# A minibinder for an antibiotic biosynthesis monooxygenase

A tryptophan lies among leucines, a methionine and a phenylalanine on the strands of this site, with charged residues and loops nearby. The target is an antibiotic biosynthesis monooxygenase from Alphaproteobacteria, possibly a single domain of it, and the binder is a 64-residue protein with three helices. All structures and outcomes here are computed predictions, untested by experiment.

Target sequence: MADDRGPVLILIEYRIAQRDRAAFLSALERLSHARRRDGAYSWGVTEDAADPEIIVEWFMVESWAEHLRQHRRVSHADADVQGEVRRFHLSDDGPTVRHFLAVHARHGQTDR

Starting binder: MSEEEEKLQKRARSLALAIAEHMFKTGTAEKFIPGVKTLEELVGFLESQFMPAFLEQHEKRKKQ

Predicted starting complex, target first:
Amino acid sequence: MADDRGPVLILIEYRIAQRDRAAFLSALERLSHARRRDGAYSWGVTEDAADPEIIVEWFMVESWAEHLRQHRRVSHADADVQGEVRRFHLSDDGPTVRHFLAVHARHGQTDR
Amino acid sequence: MSEEEEKLQKRARSLALAIAEHMFKTGTAEKFIPGVKTLEELVGFLESQFMPAFLEQHEKRKKQ
């Protein structure tokens, strides 16, 4: 059975030279279409207020298992756009990716 | 709290606010956290999730 835990908030942190920002954001917007086809339903981009070279792409997916199933149908063209986006990142290690599960059934309410 | 930790917390709060505002604007906040009522509740939750991650990344860079 698929793991239906979710939703999952995905954050991807990039470091981008300021001279490349416009081209990077254009490429990232094109990648957003693939993200939405893979199940993203709240997609956005945020610049770090203290360091404008840090840009965070973020989006939500309904569940991790469903995201992986849809991702297997990604075309080669989508992979090319993803590669283009990653080439802007100023580290050979790639951008930092983090996943956050919404783990409690009620927001902010815990038995403490 | 050190200056570095305060800087990281400011970054976490700023990101949390941007995301929370978008989730409420698009009607997806309750999908992420069922029953969430206010922007402040969602910002607090997101910040609490982001801060440990940012601290871990910060410590990792210091060791490199």

Each trial mutates the running best, initially the starting binder, and is compared with it. Mutated positions always belong to the binder.

## The loop and helix 3

Trial 1 changes glycine 35 to leucine, which pushes predicted binding downward. This loop glycine has no steady contact with the target, and the mutant cannot be placed reliably. Glycine allows backbone angles that leucine resists, so the cost may lie in the loop's shape.

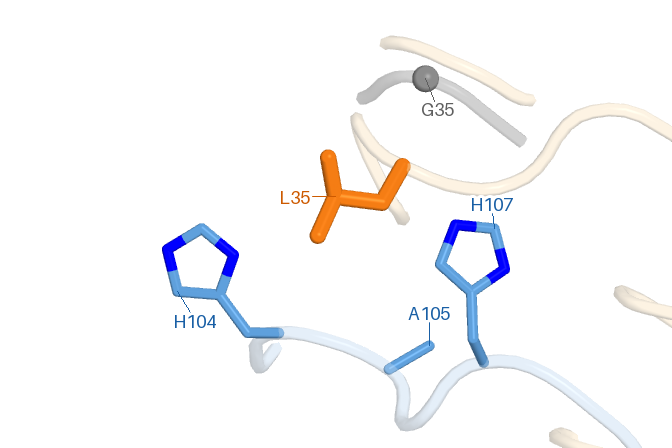
Glycine 35 to leucine near target His104, Ala105 and His107, with the old side chain gray, the new one orange and target residues blue. In every panel, a dashed line is a polar contact in that particular model; the discussion ignores those that don't recur across predictions.

With leucine 46 to asparagine in trial 2, the binder is expected to bind less tightly. Leu46, in helix 3, only grazes target Leu9, and the mutant's placement is uncertain. A polar amide may be poorly suited to this hydrophobic neighborhood or to the binder's own packing.

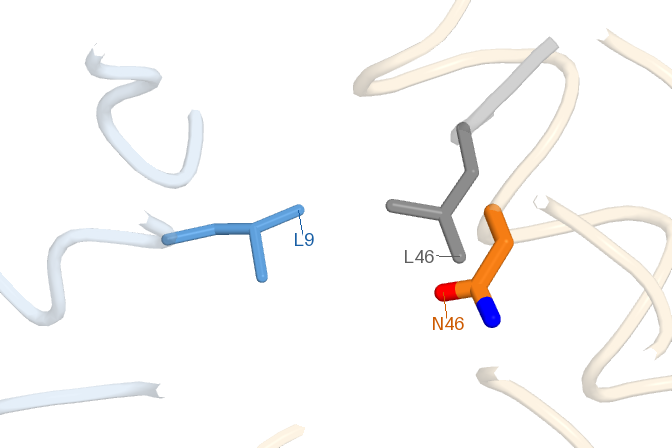
Leucine 46 to asparagine beside target Leu9.

Trial 3 pairs isoleucine 19 to valine with phenylalanine 50 to tyrosine, a predicted loser for binding. Ile19, in helix 1, rests on target Trp58, while Phe50, in helix 3, meets target Leu9, Leu11 and Phe100. No dependable complex emerges. Either shortening the first or adding a hydroxyl to the second could disturb these nonpolar contacts.

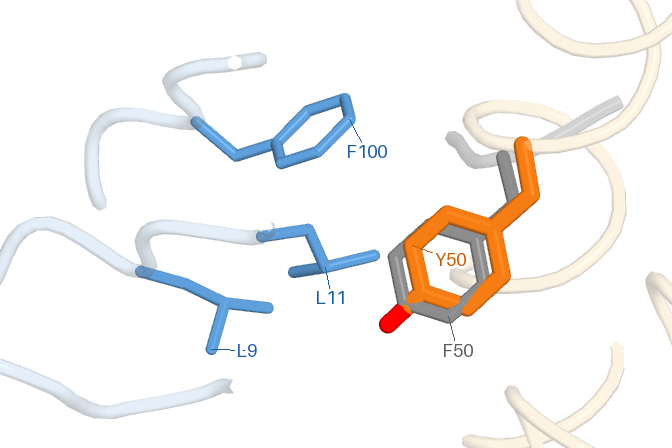
Phenylalanine 50 to tyrosine among target Leu9, Leu11 and Phe100.

Trial 4, glutamine 49 to glutamate, pushes predicted binding upward. Both side chains lie against target Phe100 from helix 3, so the contacts do not explain the gain from adding a negative charge. Glu49 joins the running best.

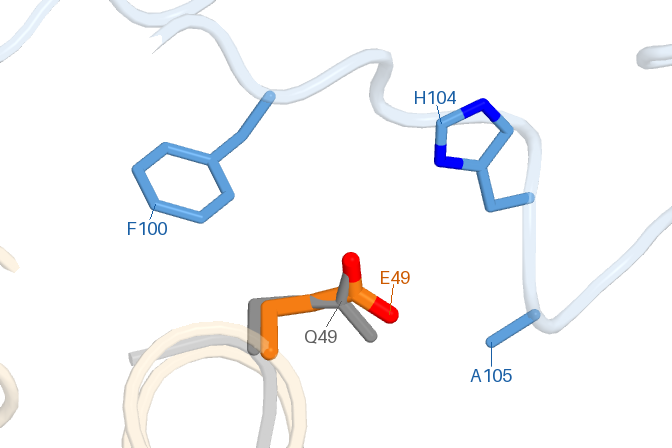
Glutamine 49 to glutamate near target Phe100, His104 and Ala105.

## Helices 1 and 2

With isoleucine 19 to valine and lysine 31 to phenylalanine, trial 5 is expected to bind much less tightly. Beforehand, Ile19 contacts target Trp58, and Lys31, in helix 2, leans on target Tyr41. Afterward the binder has no reliable position, and the effects of the shorter chain and the new ring cannot be separated.

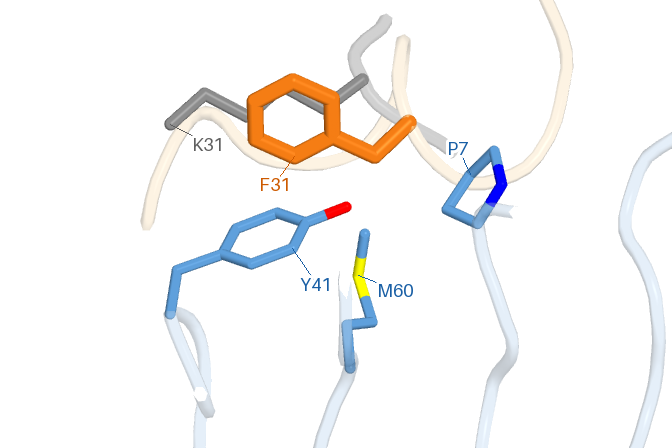
Lysine 31 to phenylalanine, overlaid on the earlier design's pose, near target Pro7, Tyr41 and Met60.

Trial 6 combines threonine 28 to isoleucine with phenylalanine 32 to glutamine, a heavy loser for predicted binding. In helix 2, Thr28 only brushes target Tyr41, Ser42 and Met60, whereas Phe32 nestles against target Pro7, Leu9, Met60 and Ala102. The mutant's placement is unresolved. Putting an amide into that nonpolar patch is a plausible cause, though neither change is isolated.

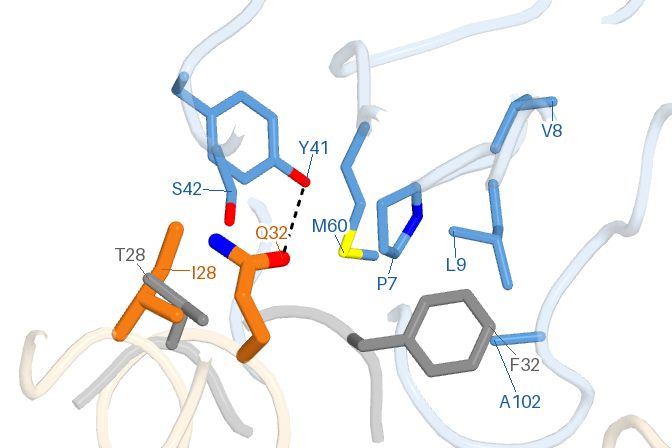
Phenylalanine 32 to glutamine and threonine 28 to isoleucine near target Pro7, Leu9, Tyr41, Ser42, Met60 and Ala102.

In trial 7, arginine 11 to methionine, methionine 23 to glutamine and glutamine 57 to lysine together push predicted binding far downward. In helix 1, Arg11 forms a salt bridge with target Asp48, and Met23 touches target Met60. Gln57, in helix 3, skims target Glu13, Thr96 and Arg98. The variant gives up a charge pair and a nonpolar side chain at once, and yields no trustworthy complex.

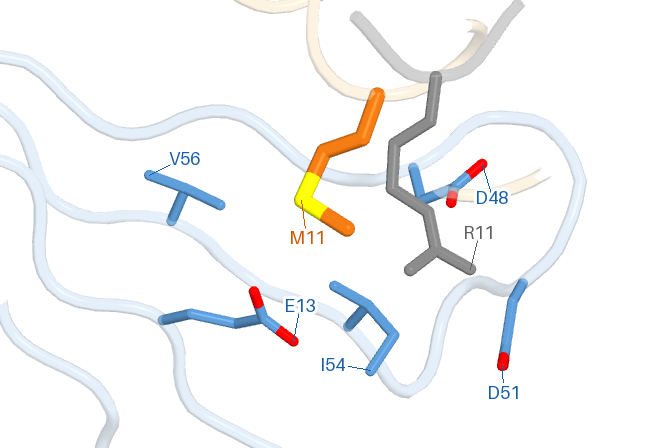
Arginine 11 to methionine near target Glu13, Asp48, Asp51, Ile54 and Val56.

With phenylalanine 32 to histidine alone, in trial 8, the binder is expected to bind much less tightly and can no longer be positioned with confidence. Histidine keeps a ring but is smaller and more polar. The patch formed by target Pro7, Leu9, Met60 and Ala102 appears to need a large hydrophobic partner.

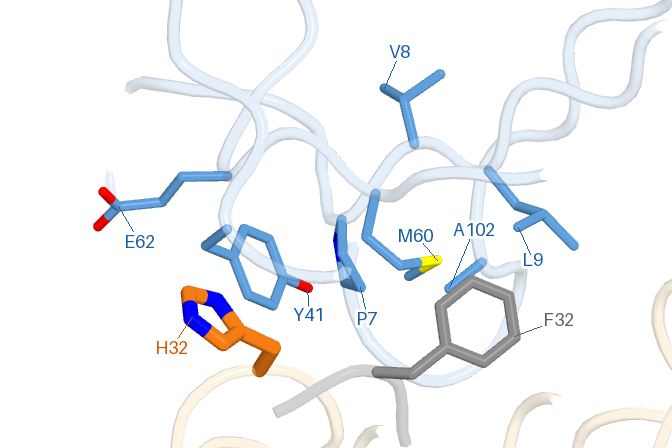
Phenylalanine 32 to histidine among target Pro7, Leu9, Met60 and Ala102.

## The sheet and its margins

Trial 9, phenylalanine 50 to valine, counts as a predicted loser for binding. Of target Leu9, Leu11 and Phe100, valine reaches only the last, and the binder shifts. Binder Met23, Phe45 and Phe54 pick up target Leu9, Val103 and Leu11, respectively, while binder Glu49 leaves target Phe100 and binder Ala53 stops pressing on target Arg98. The rearrangement apparently cannot replace the ring.

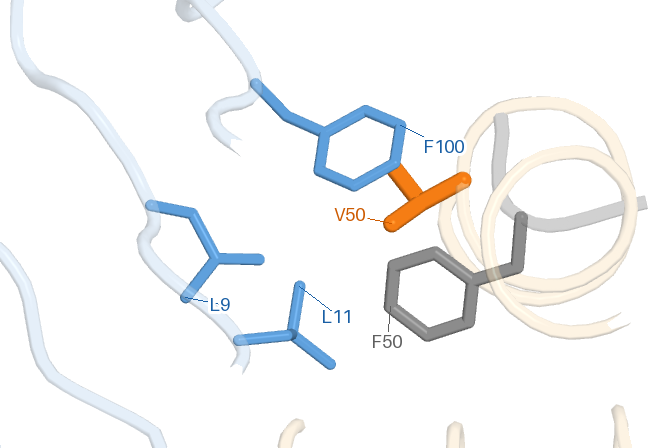
Phenylalanine 50 to valine beside target Leu9, Leu11 and Phe100.

Trial 10, threonine 28 to valine, leaves predicted binding essentially where it is. Swapping a hydroxyl for a methyl turns glancing contacts into firmer contact with target Tyr41, and binder Lys31 gains target Pro7. These bring no clear benefit, so the running best keeps Thr28.

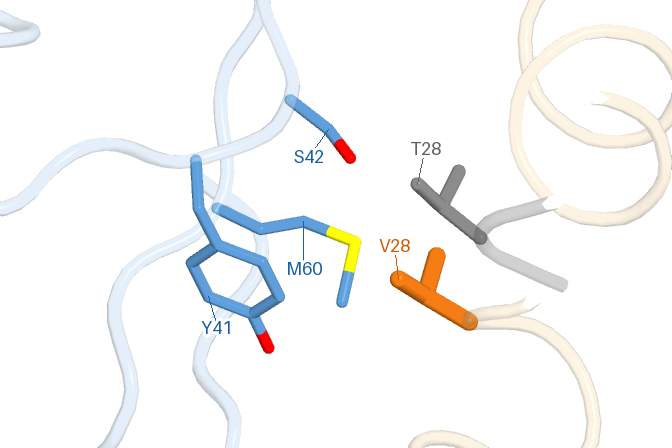
Threonine 28 to valine near target Tyr41, Ser42 and Met60.

With arginine 11 to methionine by itself, trial 11 is expected to bind much less tightly. Methionine is long and flexible but cannot form a salt bridge with target Asp48, and the mutant finds no reliable placement. The charge pair probably helps anchor helix 1, and this mutation alone could account for trial 7.

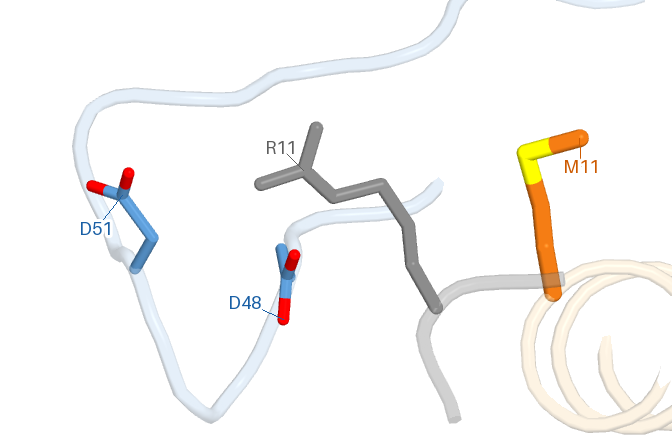
Arginine 11 to methionine near target Asp48 and Asp51.

Trial 12 brings together arginine 11 to glutamate, phenylalanine 32 to methionine and glutamate 56 to serine, a heavy predicted loser for binding. It puts a negative charge where Arg11 pairs with target Asp48 and removes the ring from the patch around target Leu9 and Met60. Glu56, in helix 3, has only slight contact with target Arg98. The complex is uncertain, and no single mutation can be blamed.

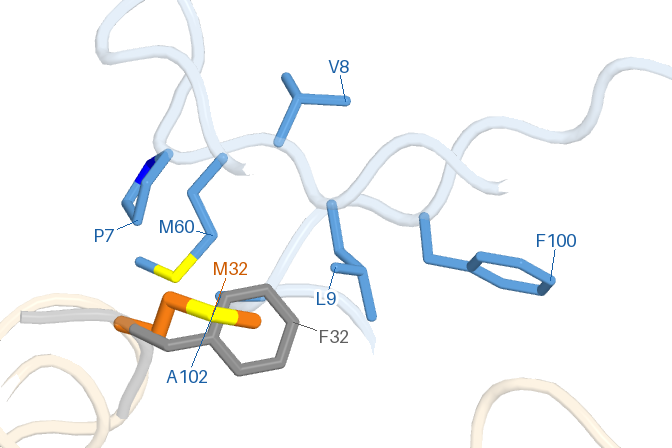
Phenylalanine 32 to methionine, overlaid on the earlier design's pose, near target Pro7, Leu9, Met60, Phe100 and Ala102.

Trial 13, lysine 31 to tryptophan, pushes predicted binding far downward. Lysine lies along target Tyr41, while the tryptophan variant has no convincing placement. Together with trial 5, this suggests that the position accommodates a slender charged chain better than a bulky ring.

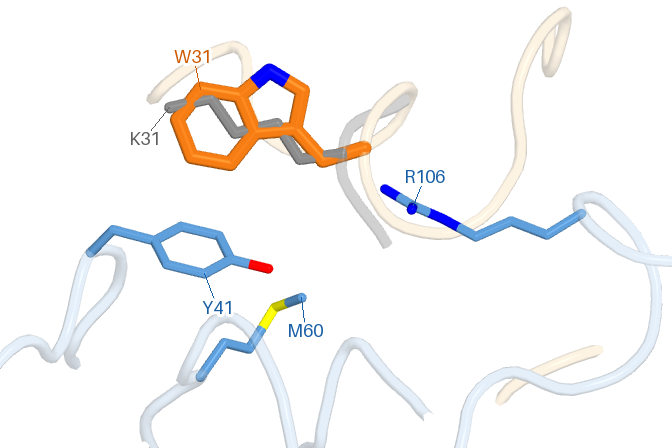
Lysine 31 to tryptophan near target Tyr41, Met60 and Arg106.

## The Val103 loop and the strands around Arg98 and Trp58

With isoleucine 33 to valine in trial 14, the binder is expected to bind more tightly. This loop isoleucine has no steady target contact, but valine meets target Val103. Binder Lys7, Arg11 and Phe32 also gain target Ala50, Ile54 and Phe100, respectively, while binder Lys31 leaves target Tyr41. The smaller side chain may let the whole binder settle better. Val33 is carried forward.

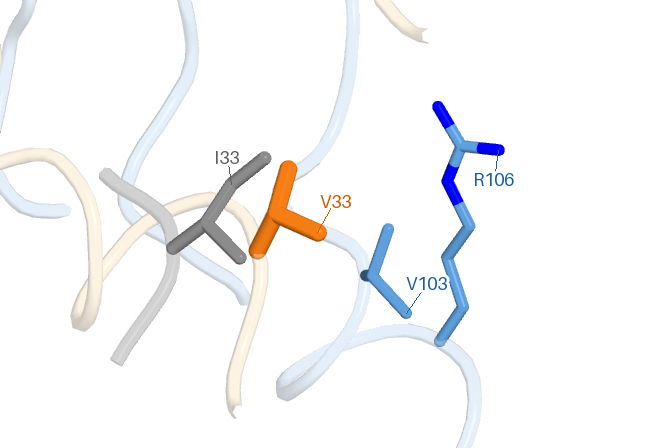
Isoleucine 33 to valine near target Val103 and Arg106.

Trial 15, alanine 53 to serine with glutamine 57 to glutamate, is a predicted winner for binding. Ala53 touches target Arg98 and hydrogen-bonds to it through the backbone; Ser53 also hydrogen-bonds to it and offers a hydroxyl. Gln57 contacts target Thr96 and hydrogen-bonds to Arg98, but Glu57 only grazes them, and binder Arg61 loses a salt bridge with target Glu13. A polar, more negative surface may suit Arg98, although the contacts do not explain the gain. Both mutations are kept.

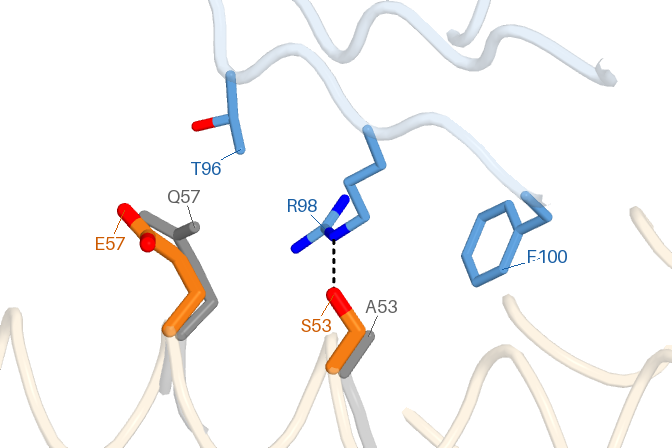
Glutamine 57 to glutamate and alanine 53 to serine near target Thr96, Arg98 and Phe100.

In trial 16, histidine 22 to asparagine, proline 34 to lysine and glutamate 49 to isoleucine together push predicted binding upward. Asn22, in helix 1, keeps histidine's contacts with target Ser42 and Trp58. In the loop, Lys34 stays against target His104 and adds a backbone-to-backbone hydrogen bond with target Val103, possibly using the amide hydrogen that proline lacks. Ile49 gives target Phe100 a nonpolar neighbor but forfeits the salt bridge that Glu49 by now makes with target Arg106. All three enter the running best, with their individual shares unknown.

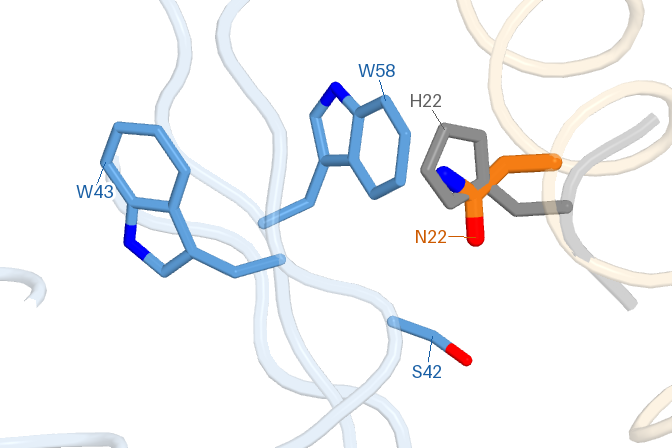
Histidine 22 to asparagine near target Ser42, Trp43 and Trp58.

With phenylalanine 54 to leucine, trial 17 is expected to bind much less tightly. From helix 3, Phe54 sits against target Leu11 and Arg98, whereas leucine only brushes Arg98. Binder Lys7 and Arg11 also lose target Ala50 and Ile54, suggesting that the ring helps seat helix 1 as well.

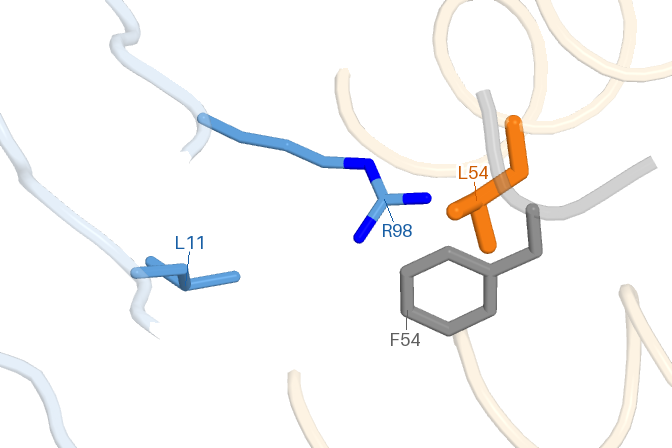
Phenylalanine 54 to leucine beside target Leu11 and Arg98.

Trial 18 combines asparagine 22 to histidine, lysine 31 to arginine and phenylalanine 54 to tyrosine, a heavy loser for predicted binding. His22 keeps the contacts with target Ser42 and Trp58 and adds a hydrogen bond to Ser42. Arg31 lies on target Tyr41, giving up the salt bridge that Lys31 now has with target Glu62. Tyr54 retains target Arg98 but loses Leu11, and binder Lys7 leaves target Ala50. The loss of Leu11 echoes trial 17, but any of the three mutations may contribute.

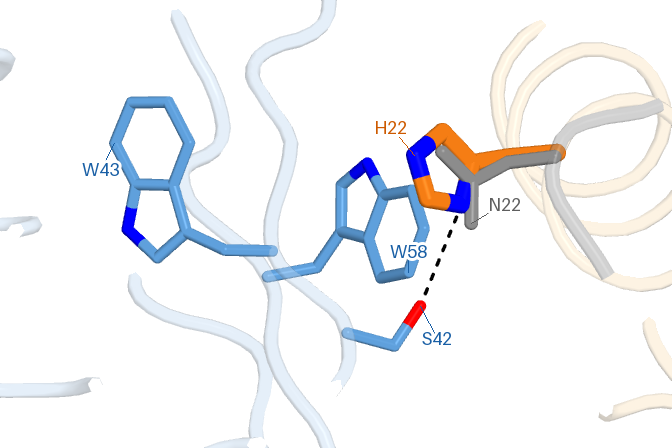
Asparagine 22 to histidine near target Ser42, Trp43 and Trp58.

## The complete interface

The best design overall comes from trial 16. It differs from the start at Asn22, Val33, Lys34, Ile49, Ser53 and Glu57, has a confidently modelled interface, and is predicted to bind far better.

Final binder: MSEEEEKLQKRARSLALAIAENMFKTGTAEKFVKGVKTLEELVGFLESIFMPSFLEEHEKRKKQ

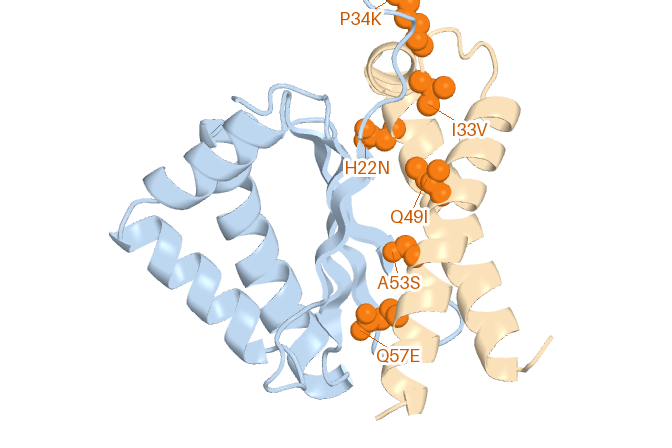
The final complex, with the target pale blue, the binder pale orange and side chains that differ from the start as orange spheres.

## What this target wants

The predictions favor phenylalanine at binder positions 32, 50 and 54. Phe32 covers target Leu9, Met60 and Phe100 through Ala102; Phe50 spans target Leu9, Leu11 and Phe100; and Phe54 meets target Leu11 and Arg98. Binder Leu15, Ile19, Met23 and Ile49 extend this nonpolar surface, though their individual importance is not established.

At the margins, the predictions favor a positive charge at binder position 11, where arginine pairs with target Asp48 and, in the final model, Glu13. They also favor lysine at 31, which ends up paired with target Glu62. The binder's loop does best with Gly35 and Val33, although the valine's own contact with target Val103 is not evident in the final model. A backbone hydrogen bond from position 34 to target Val103 and a serine at 53 facing target Arg98 both belong to favored combinations, and position 28 tolerates threonine or valine.

The changes to avoid, on these predictions, are shrinking the three phenylalanines or making them more polar, removing the positive charge at 11, placing a bulky aromatic at 31, and introducing leucine at 35 or asparagine at 46.